The target is a universal stress protein from Ferrimicrobium sp.

Target sequence: MRQGNKIGDPNMETSSFDKNGVVLVGYDGSEYAQEALDYAAQEAKLRGASVAIAIAWEIGGYDFGVTAGTLKTLSHAAEAILETGAAFMRDKYPDVAFQTHLLEGEPAYALIELAKEADMVVVGARGRGGFSALLLGSVSDQLIHHAEVPVLVVRH

Starting minibinder sequence: MSEREKKIERRLEYLKEAFIHAKKYNVDAPIVFSKDGTIVELDYDFTEEEVEEKLRKFFEKIRKKR

Predicted structure:
Amino acid sequence: MRQGNKIGDPNMETSSFDKNGVVLVGYDGSEYAQEALDYAAQEAKLRGASVAIAIAWEIGGYDFGVTAGTLKTLSHAAEAILETGAAFMRDKYPDVAFQTHLLEGEPAYALIELAKEADMVVVGARGRGGFSALLLGSVSDQLIHHAEVPVLVVRH
Amino acid sequence: MSEREKKIERRLEYLKEAFIHAKKYNVDAPIVFSKDGTIVELDYDFTEEEVEEKLRKFFEKIRKKR
Repeated sequence: MRQGNKIGDPNMETSSFDKNGVVLVGYDGSEYAQEALDYAAQEAKLRGASVAIAIAWEIGGYDFGVTAGTLKTLSHAAEAILETGAAFMRDKYPDVAFQTHLLEGEPAYALIELAKEADMVVVGARGRGGFSALLLGSVSDQLIHHAEVPVLVVRH
Repeated sequence: MSEREKKIERRLEYLKEAFIHAKKYNVDAPIVFSKDGTIVELDYDFTEEEVEEKLRKFFEKIRKKR
């Protein structure tokens, strides 16, 4: 699993300045995040762009007294989720470049900051009236109001 | 045209292309862009004419700088 590439990655021969771009996807391993990743990969393929797959996890909201072993378990869970997304990309979209990003912090905030390096953000959601609207509300609401790039919400 | 306006235009072009792709693949994926407290939302069942009008109004509103 790789985290972050240097600016000027050798695989950017097909892009010059912001012409090809990066499609960022918030990925928590859910069925909705999987749909978002699939769409993001297709969009990147059509544009000759790359995909940034990101998960955020928050250490500071953790209970007092947790051991270092417990923190390792949480970090490994987030890495395993990212590997699920990376494996999907290698299997279905082998011709689309991608990176994985394990971010520490509140998910909306972390995604907003990373989105500054992207051309759009794709997130998954259920359609209007579903229970998933409660889980999406805070992250997508923050992205809609604060991200400096278009936000695409995959509903079904 | 200022550099800021050029950047906004490029982002709106990216947004319009995403709408066209979502429609081509029949994906229900509304697209939202927010700038300076102004929001534009494109639903997947809009016509291209509706999208052009919404983007034009959005750009004019941002250019005015309230």

All structures and effects on binding described here are computational predictions, not measurements.

In trial 1, the binder bearing R10H+A29L is predicted to engage the target far less tightly than the parent (the best design so far, here the starting one). Binder Arg10, in the first helix, has no lasting target contact, whereas Ala29, in the first strand, rests against target Leu152. The variant has no reliable pose. Leucine may crowd the space that alanine fills, but the two swaps cannot be separated.

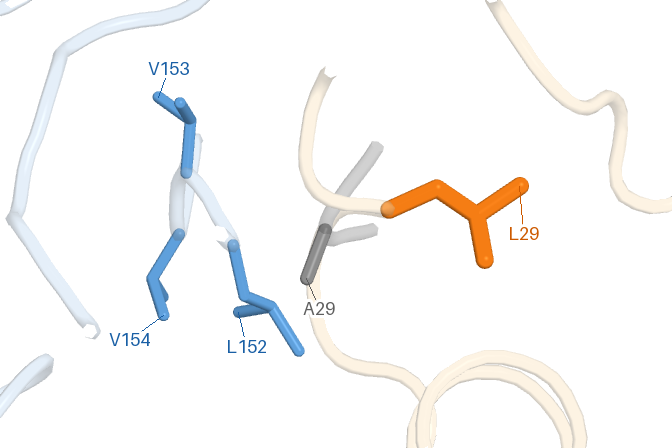
A29L near target Leu152, Val153 and Val154, with the variant laid onto the parent's pose, the old side chain gray, the new one orange and target residues blue. These views use one predicted model apiece and draw its polar contacts as dashes; only those that persist from model to model count as bonds in the text.

With V27R in trial 2, the predicted affinity falls. Like valine, arginine at this loop position lies against target Tyr39, and it adds a salt bridge to target Glu43. The binder shifts, however, gaining contacts with target Gly130 and Phe131 while losing the backbone hydrogen bonds from its Asp28 and Pro30 to target Arg155 and Val153, and the contact of its Ala29 with target Leu152. The disturbed strand pairing probably outweighs the gains.

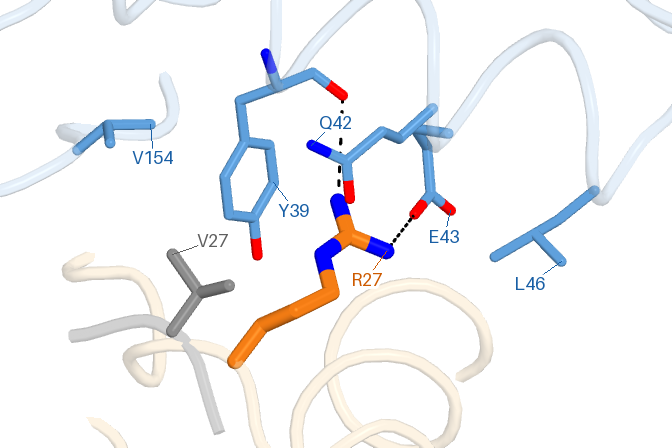
V27R with target Tyr39, Gln42, Glu43 and Leu46.

The E17R+E41M variant of trial 3 is expected to bind much more weakly than the parent. Binder Glu17, in the first helix, forms a salt bridge with target Arg47, and Glu41, in the second strand, grazes target Arg155. The variant cannot be placed with confidence. Both swaps remove a negative charge near a target arginine, and Arg17 could add repulsion, though neither is tested alone.

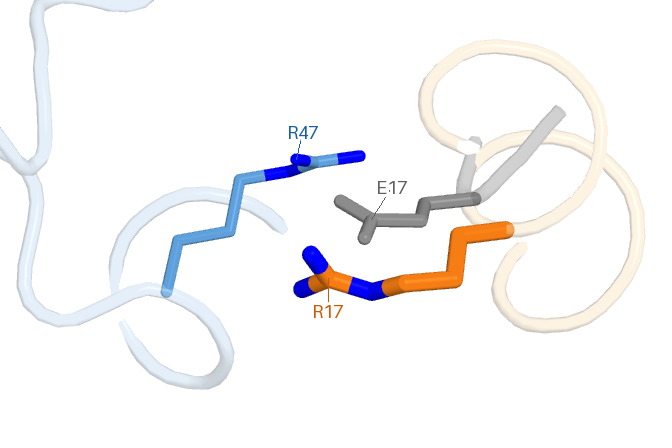
E17R with target Arg47.

In trial 4, the modeled interaction between the target and the P30L variant benefits. Leucine keeps the first strand's backbone hydrogen bonding to target Val153. Proline's contact with target Arg155 disappears, and binder Asp43 gains a salt bridge to that arginine. Unlike proline, leucine has a backbone NH and readily adopts an extended shape, which may suit the pairing of strands. P30L is carried forward.

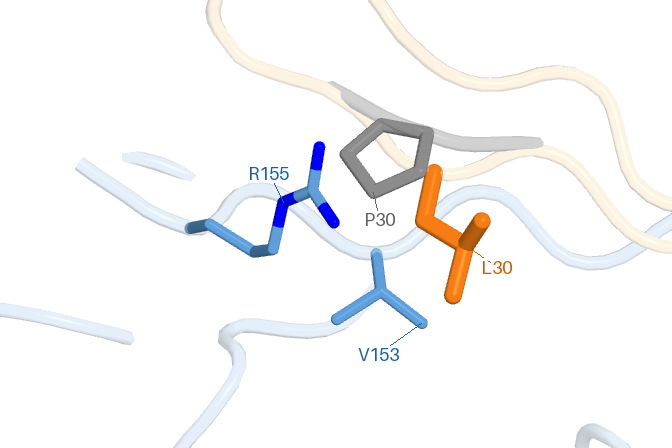
P30L with target Val153 and Arg155.

For the S34E variant of trial 5, the computed affinity is far lower than the parent's. Binder Ser34, at the end of the first strand, sits in light contact with target Ile144, His145 and Ala147. With glutamate, no dependable pose emerges. A longer, charged side chain may not fit so close to the end of this target helix.

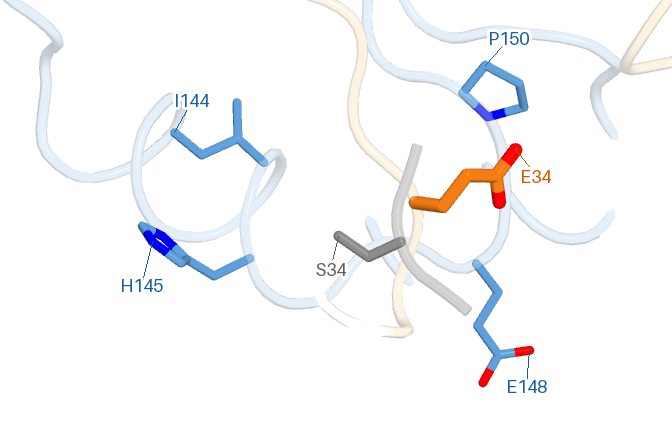
S34E with target Ile144, His145, Glu148 and Pro150.

When E17P+L30E is modeled in trial 6, the complex is destabilized. Proline gives up the salt bridge to target Arg47 and may strain the binder's helix, and binder Tyr25 loses touch with target Leu46. Glu30 retains the backbone bonding to target Val153 and pairs with target Arg155. Binder Arg10 also gains a salt bridge to target Asp119, and Arg11 bonds to the backbone of target Ala115 and Lys116. These additions evidently fall short, but the cost cannot be assigned to either swap.

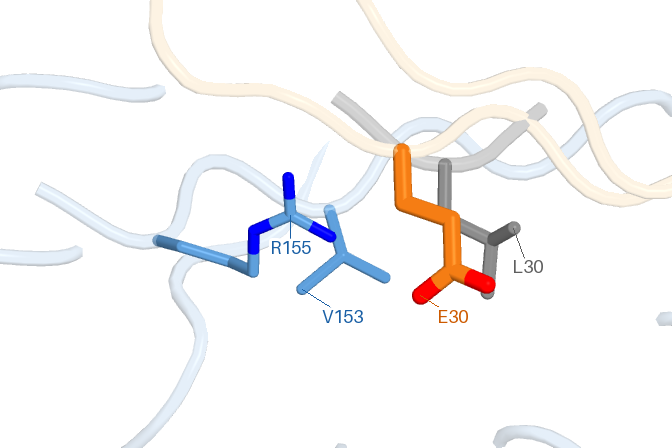
L30E with target Val153 and Arg155.

In trial 7, the binder bearing A18I is predicted to hold the target far less tightly than the parent does. Binder Ala18 lies in the first helix, near enough for its backbone to hydrogen-bond with target Tyr39. Isoleucine leaves the pose unresolved. Its branched bulk probably prevents the helix from settling against the target.

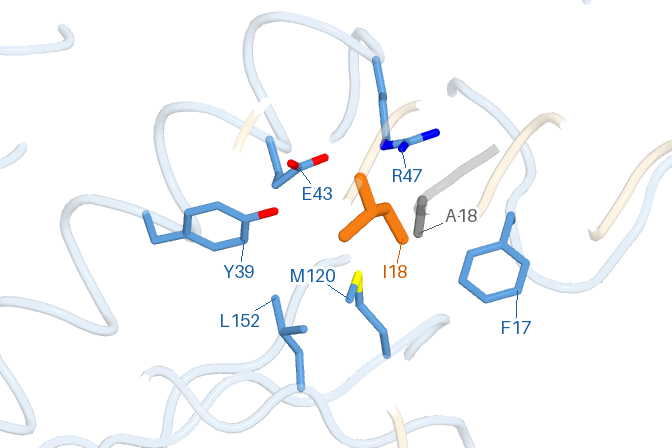
A18I with target Tyr39, Glu43, Arg47, Met120 and Leu152.

With N26H in trial 8, the predicted affinity stays about where it was. Neither asparagine nor histidine at this binder loop position makes a persistent target contact, which likely explains the indifference. The parent keeps Asn26.

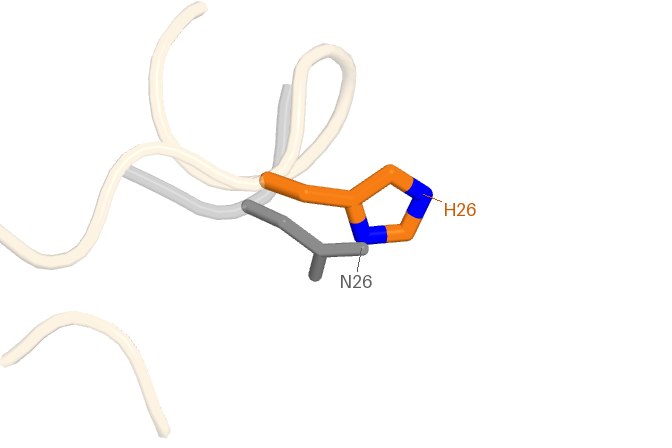
N26H, with no target residue near enough to be drawn.

The V27R variant of trial 9 is expected to bind more strongly than the parent. Arginine preserves the loop's contact with target Tyr39, and binder Ala29 now reaches that ring too. The shift and lost backbone bonds of trial 2 do not recur. Since the two parents differ only by P30L, Leu30 may steady the strand enough to accommodate arginine. V27R is carried forward.

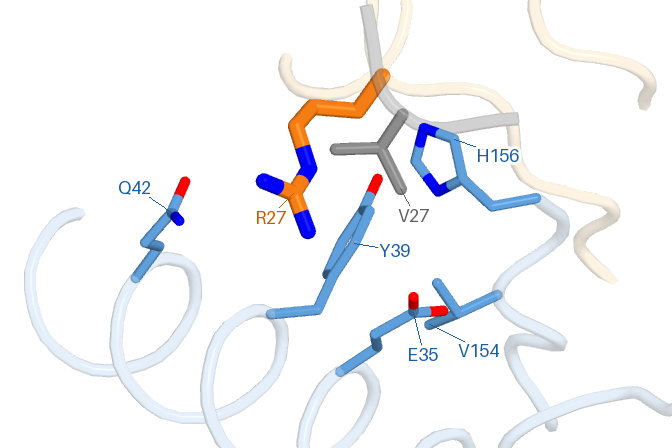
V27R with target Glu35, Tyr39 and Gln42.

In trial 10, the predicted interaction between the target and the A18I+D43Q variant suffers severely. Binder Ala18 lightly contacts target Glu43, Arg47, Met120 and Leu152, while Asp43, in the second strand, forms a salt bridge with target Arg155. No trustworthy pose results. Neutral glutamine cannot keep the charge pair, but A18I alone was already very costly, so the effect of D43Q is unknown.

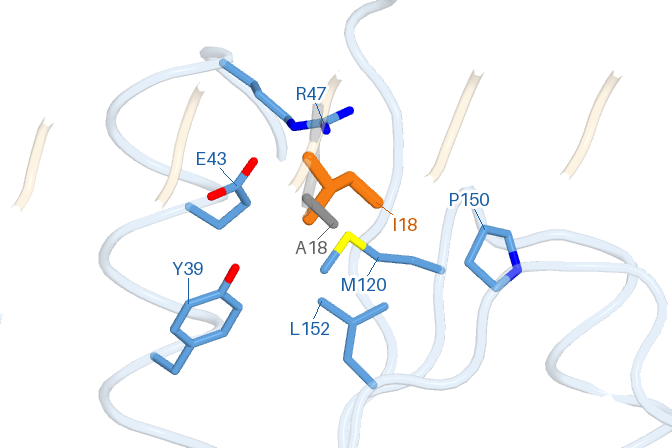
A18I with target Glu43, Arg47, Met120 and Leu152.

For the L15E+E17D variant of trial 11, the computed affinity is much lower than the parent's. In the binder's first helix, Leu15 leans on target Pro150, and Glu17 here only skims target Glu43 and Arg47. The variant's placement is uncertain. Glu15 would bring charge to a nonpolar contact, and aspartate is shorter and less suited to a helix than glutamate; either could contribute.

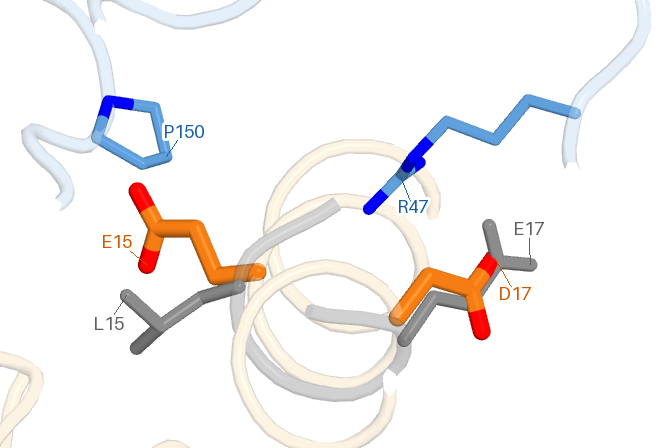
L15E+E17D near target Arg47 and Pro150, with the variant laid onto the parent's pose.

When Y14P+Y44F is modeled in trial 12, the complex is strongly destabilized. Binder Tyr14 nestles against target Arg47, Asp119 and Met120 and hydrogen-bonds to the backbone of target Asn20. Proline retains only a backbone bond to Arg47. Binder Arg11 also loses target Asp119 and Pro150, although Leu30 and Glu41 gain contacts with target Phe131. Loop position 44 just brushes target Arg155 with either ring, so removing Tyr14 and placing proline in the helix is the likelier, though unproven, cause.

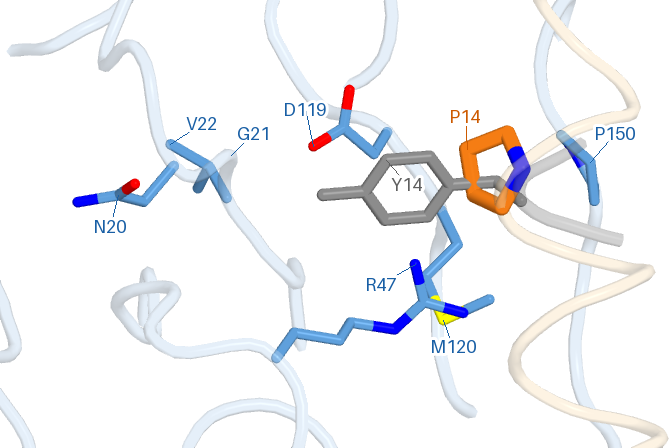
Y14P with target Asn20, Arg47, Asp119 and Met120.

In trial 13, the binder bearing V32D is predicted to engage the target far less tightly than the parent. Binder Val32, in the first strand, lies against target Ile144 and pairs its backbone with target Val151. Aspartate yields no credible pose. It favors strands less than valine does and would probably bury a charge among hydrophobic side chains.

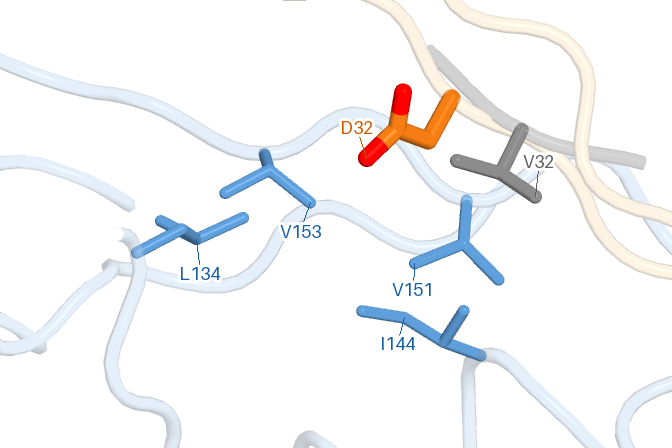
V32D with target Leu134, Ile144, Val151 and Val153.

With I31V in trial 14, the predicted affinity is essentially unchanged. Valine, also branched and hydrophobic, maintains the first strand's contact with target Leu152. Binder Arg11 loses its salt bridge to target Asp119 at no evident cost. The parent keeps Ile31.

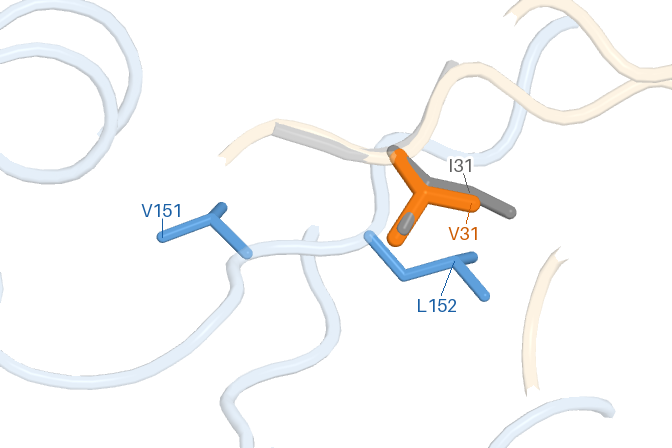
I31V with target Val151 and Leu152.

The E17Q+A18I variant of trial 15 is expected to bind far more weakly than the parent. Both helix residues lightly contact target Glu43 and Arg47 in the parent, with Ala18 also close to target Met120 and Leu152. As in the earlier variants with Ile18, the pose is unresolved. Crowding at position 18 could account for this, leaving the effect of neutralizing Glu17 unknown.

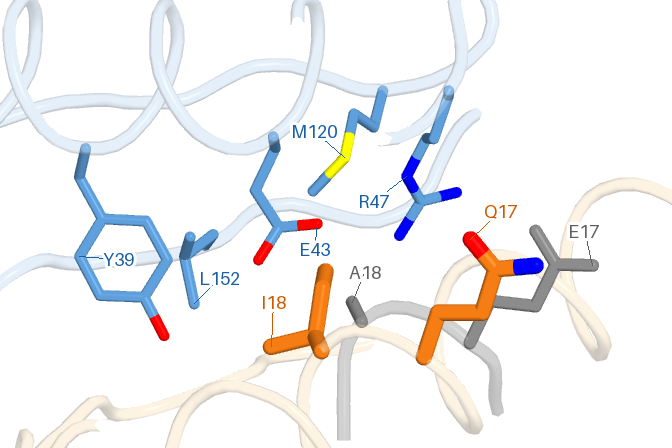
E17Q+A18I with target Glu43, Arg47, Met120 and Leu152.

In trial 16, the modeled interaction between the target and the Y14K+H21R variant suffers greatly. Of tyrosine's target contacts, Lys14 keeps only Arg47. Further along the helix, Arg21 turns histidine's hydrogen bond to target Glu43 into a salt bridge and still touches target Leu46, but brings positive charge close to target Arg47. Binder Arg11 loses target Asp119 and Val149, and Tyr25 loses target Leu46. Poorer packing and repulsion may both contribute.

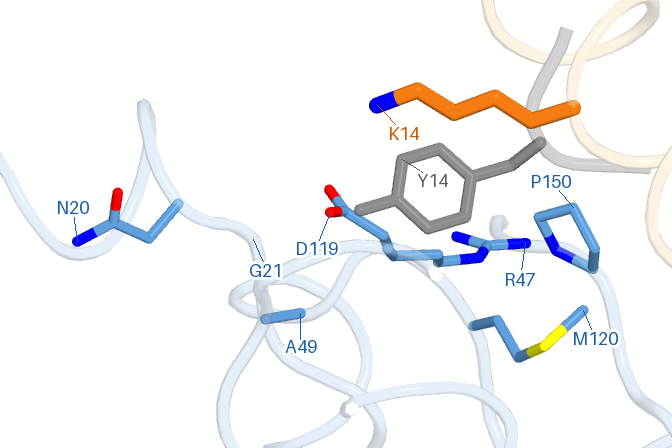
Y14K with target Asn20, Arg47, Asp119 and Met120.

For the R27P variant of trial 17, the computed affinity is far lower than the parent's. Proline leaves target Tyr39 and only grazes target Arg155. Binder Asp28 loses its packing and salt bridge with that arginine, and Ala29 its backbone bond to it. New contacts from binder Asn26 to target Tyr39, and from Ile39 and Glu41 to target Phe131, do not compensate. The rigid proline probably reshapes the loop leading into the strand.

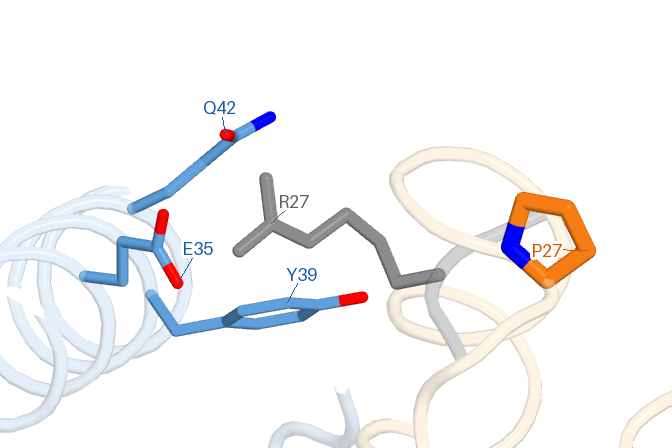
R27P with target Glu35, Tyr39 and Gln42.

When R11I+D43Q is modeled in trial 18, the complex is greatly destabilized. Binder Arg11, in the first helix, forms a salt bridge with target Asp119, bonds to the backbone of target Glu148 and lies along target Val149 and Pro150. Binder Asp43 pairs with target Arg155. The swaps remove both charges and leave no reliable pose, but their separate costs are unknown.

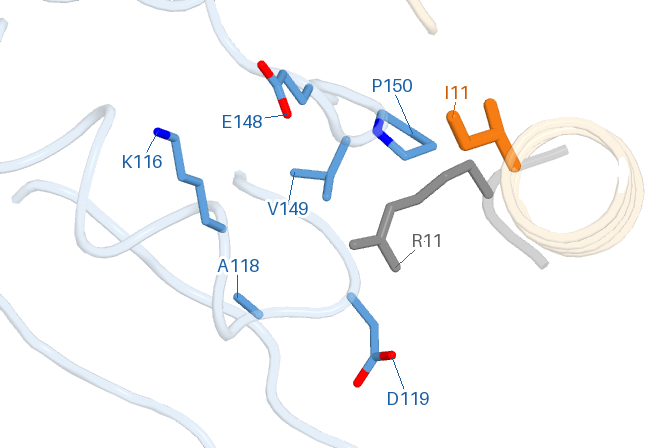
R11I with target Asp119, Glu148, Val149 and Pro150.

In trial 19, the binder bearing R11V+L15M is predicted to engage the target more tightly than the parent. Val11 keeps only target Pro150 of arginine's partners, and Met15 rests on the same proline, as leucine did. Two nonpolar side chains may fit this ring better, but the contacts do not clearly explain the gain, and neither swap can be credited alone. Arg11's polar bonds are evidently dispensable in this combination. Both swaps are carried forward.

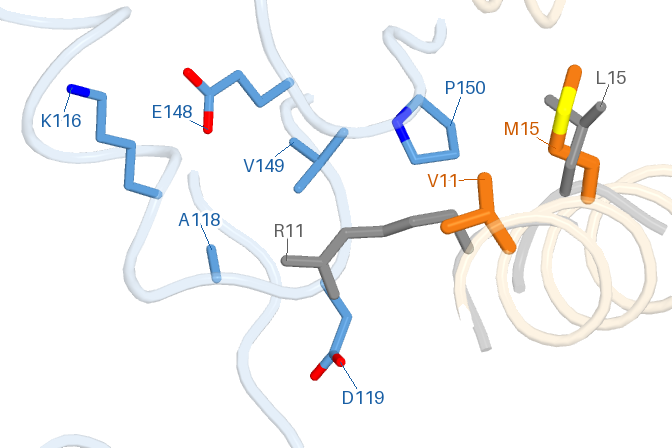
R11V+L15M with target Asp119, Glu148, Val149 and Pro150.

The best design overall carries R11V+L15M+V27R+P30L. It has a confidently modeled interface and is predicted to bind far better than the starting design.

Final sequence: MSEREKKIERVLEYMKEAFIHAKKYNRDALIVFSKDGTIVELDYDFTEEEVEEKLRKFFEKIRKKR

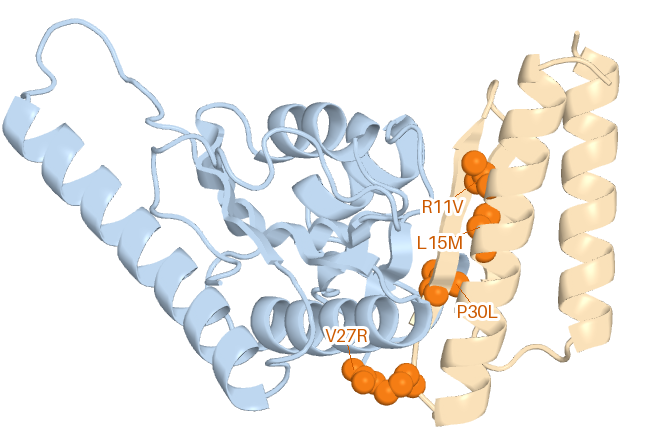
The final complex, with the target pale blue, the binder pale orange and side chains that differ from the start shown as orange spheres.

Against this target, the predictions favor a binder strand paired with the backbone of target Val151, Val153 and Arg155 and lined with nonpolar side chains. Leucine is preferred to proline at binder position 30, where it ultimately contacts target Gly130 and Phe131. Isoleucine or valine at 31 meets target Leu152, Val32 meets target Ile144, and Phe33 covers target Val149 and Pro150. Binder Asp28 and Asp43 complement target Arg155, although their individual worth is untested. With Leu30 present, arginine is favored at loop position 27, where it lies on target Tyr39 and, in the final model, hydrogen-bonds to target Gln42.

Along the binder helix, the favored design sets nonpolar residues at 11 and 15 against target Pro150, the Tyr14 ring against target Arg47, Asp119 and Met120, and a small alanine at 18. Glu17 pairs with target Arg47, His21 meets target Glu43 and Leu46, and Tyr25 also rests on Leu46.

The clearest things to avoid in the binder are bulk at 18, acidic residues at 32 or 34, and proline at 27. Paired swaps also suggest caution with a larger residue at 29, proline in the helix, charge at 15 and positive charge near target Arg47. An added salt bridge is not enough to improve predicted binding when backbone pairing or packing is lost with it.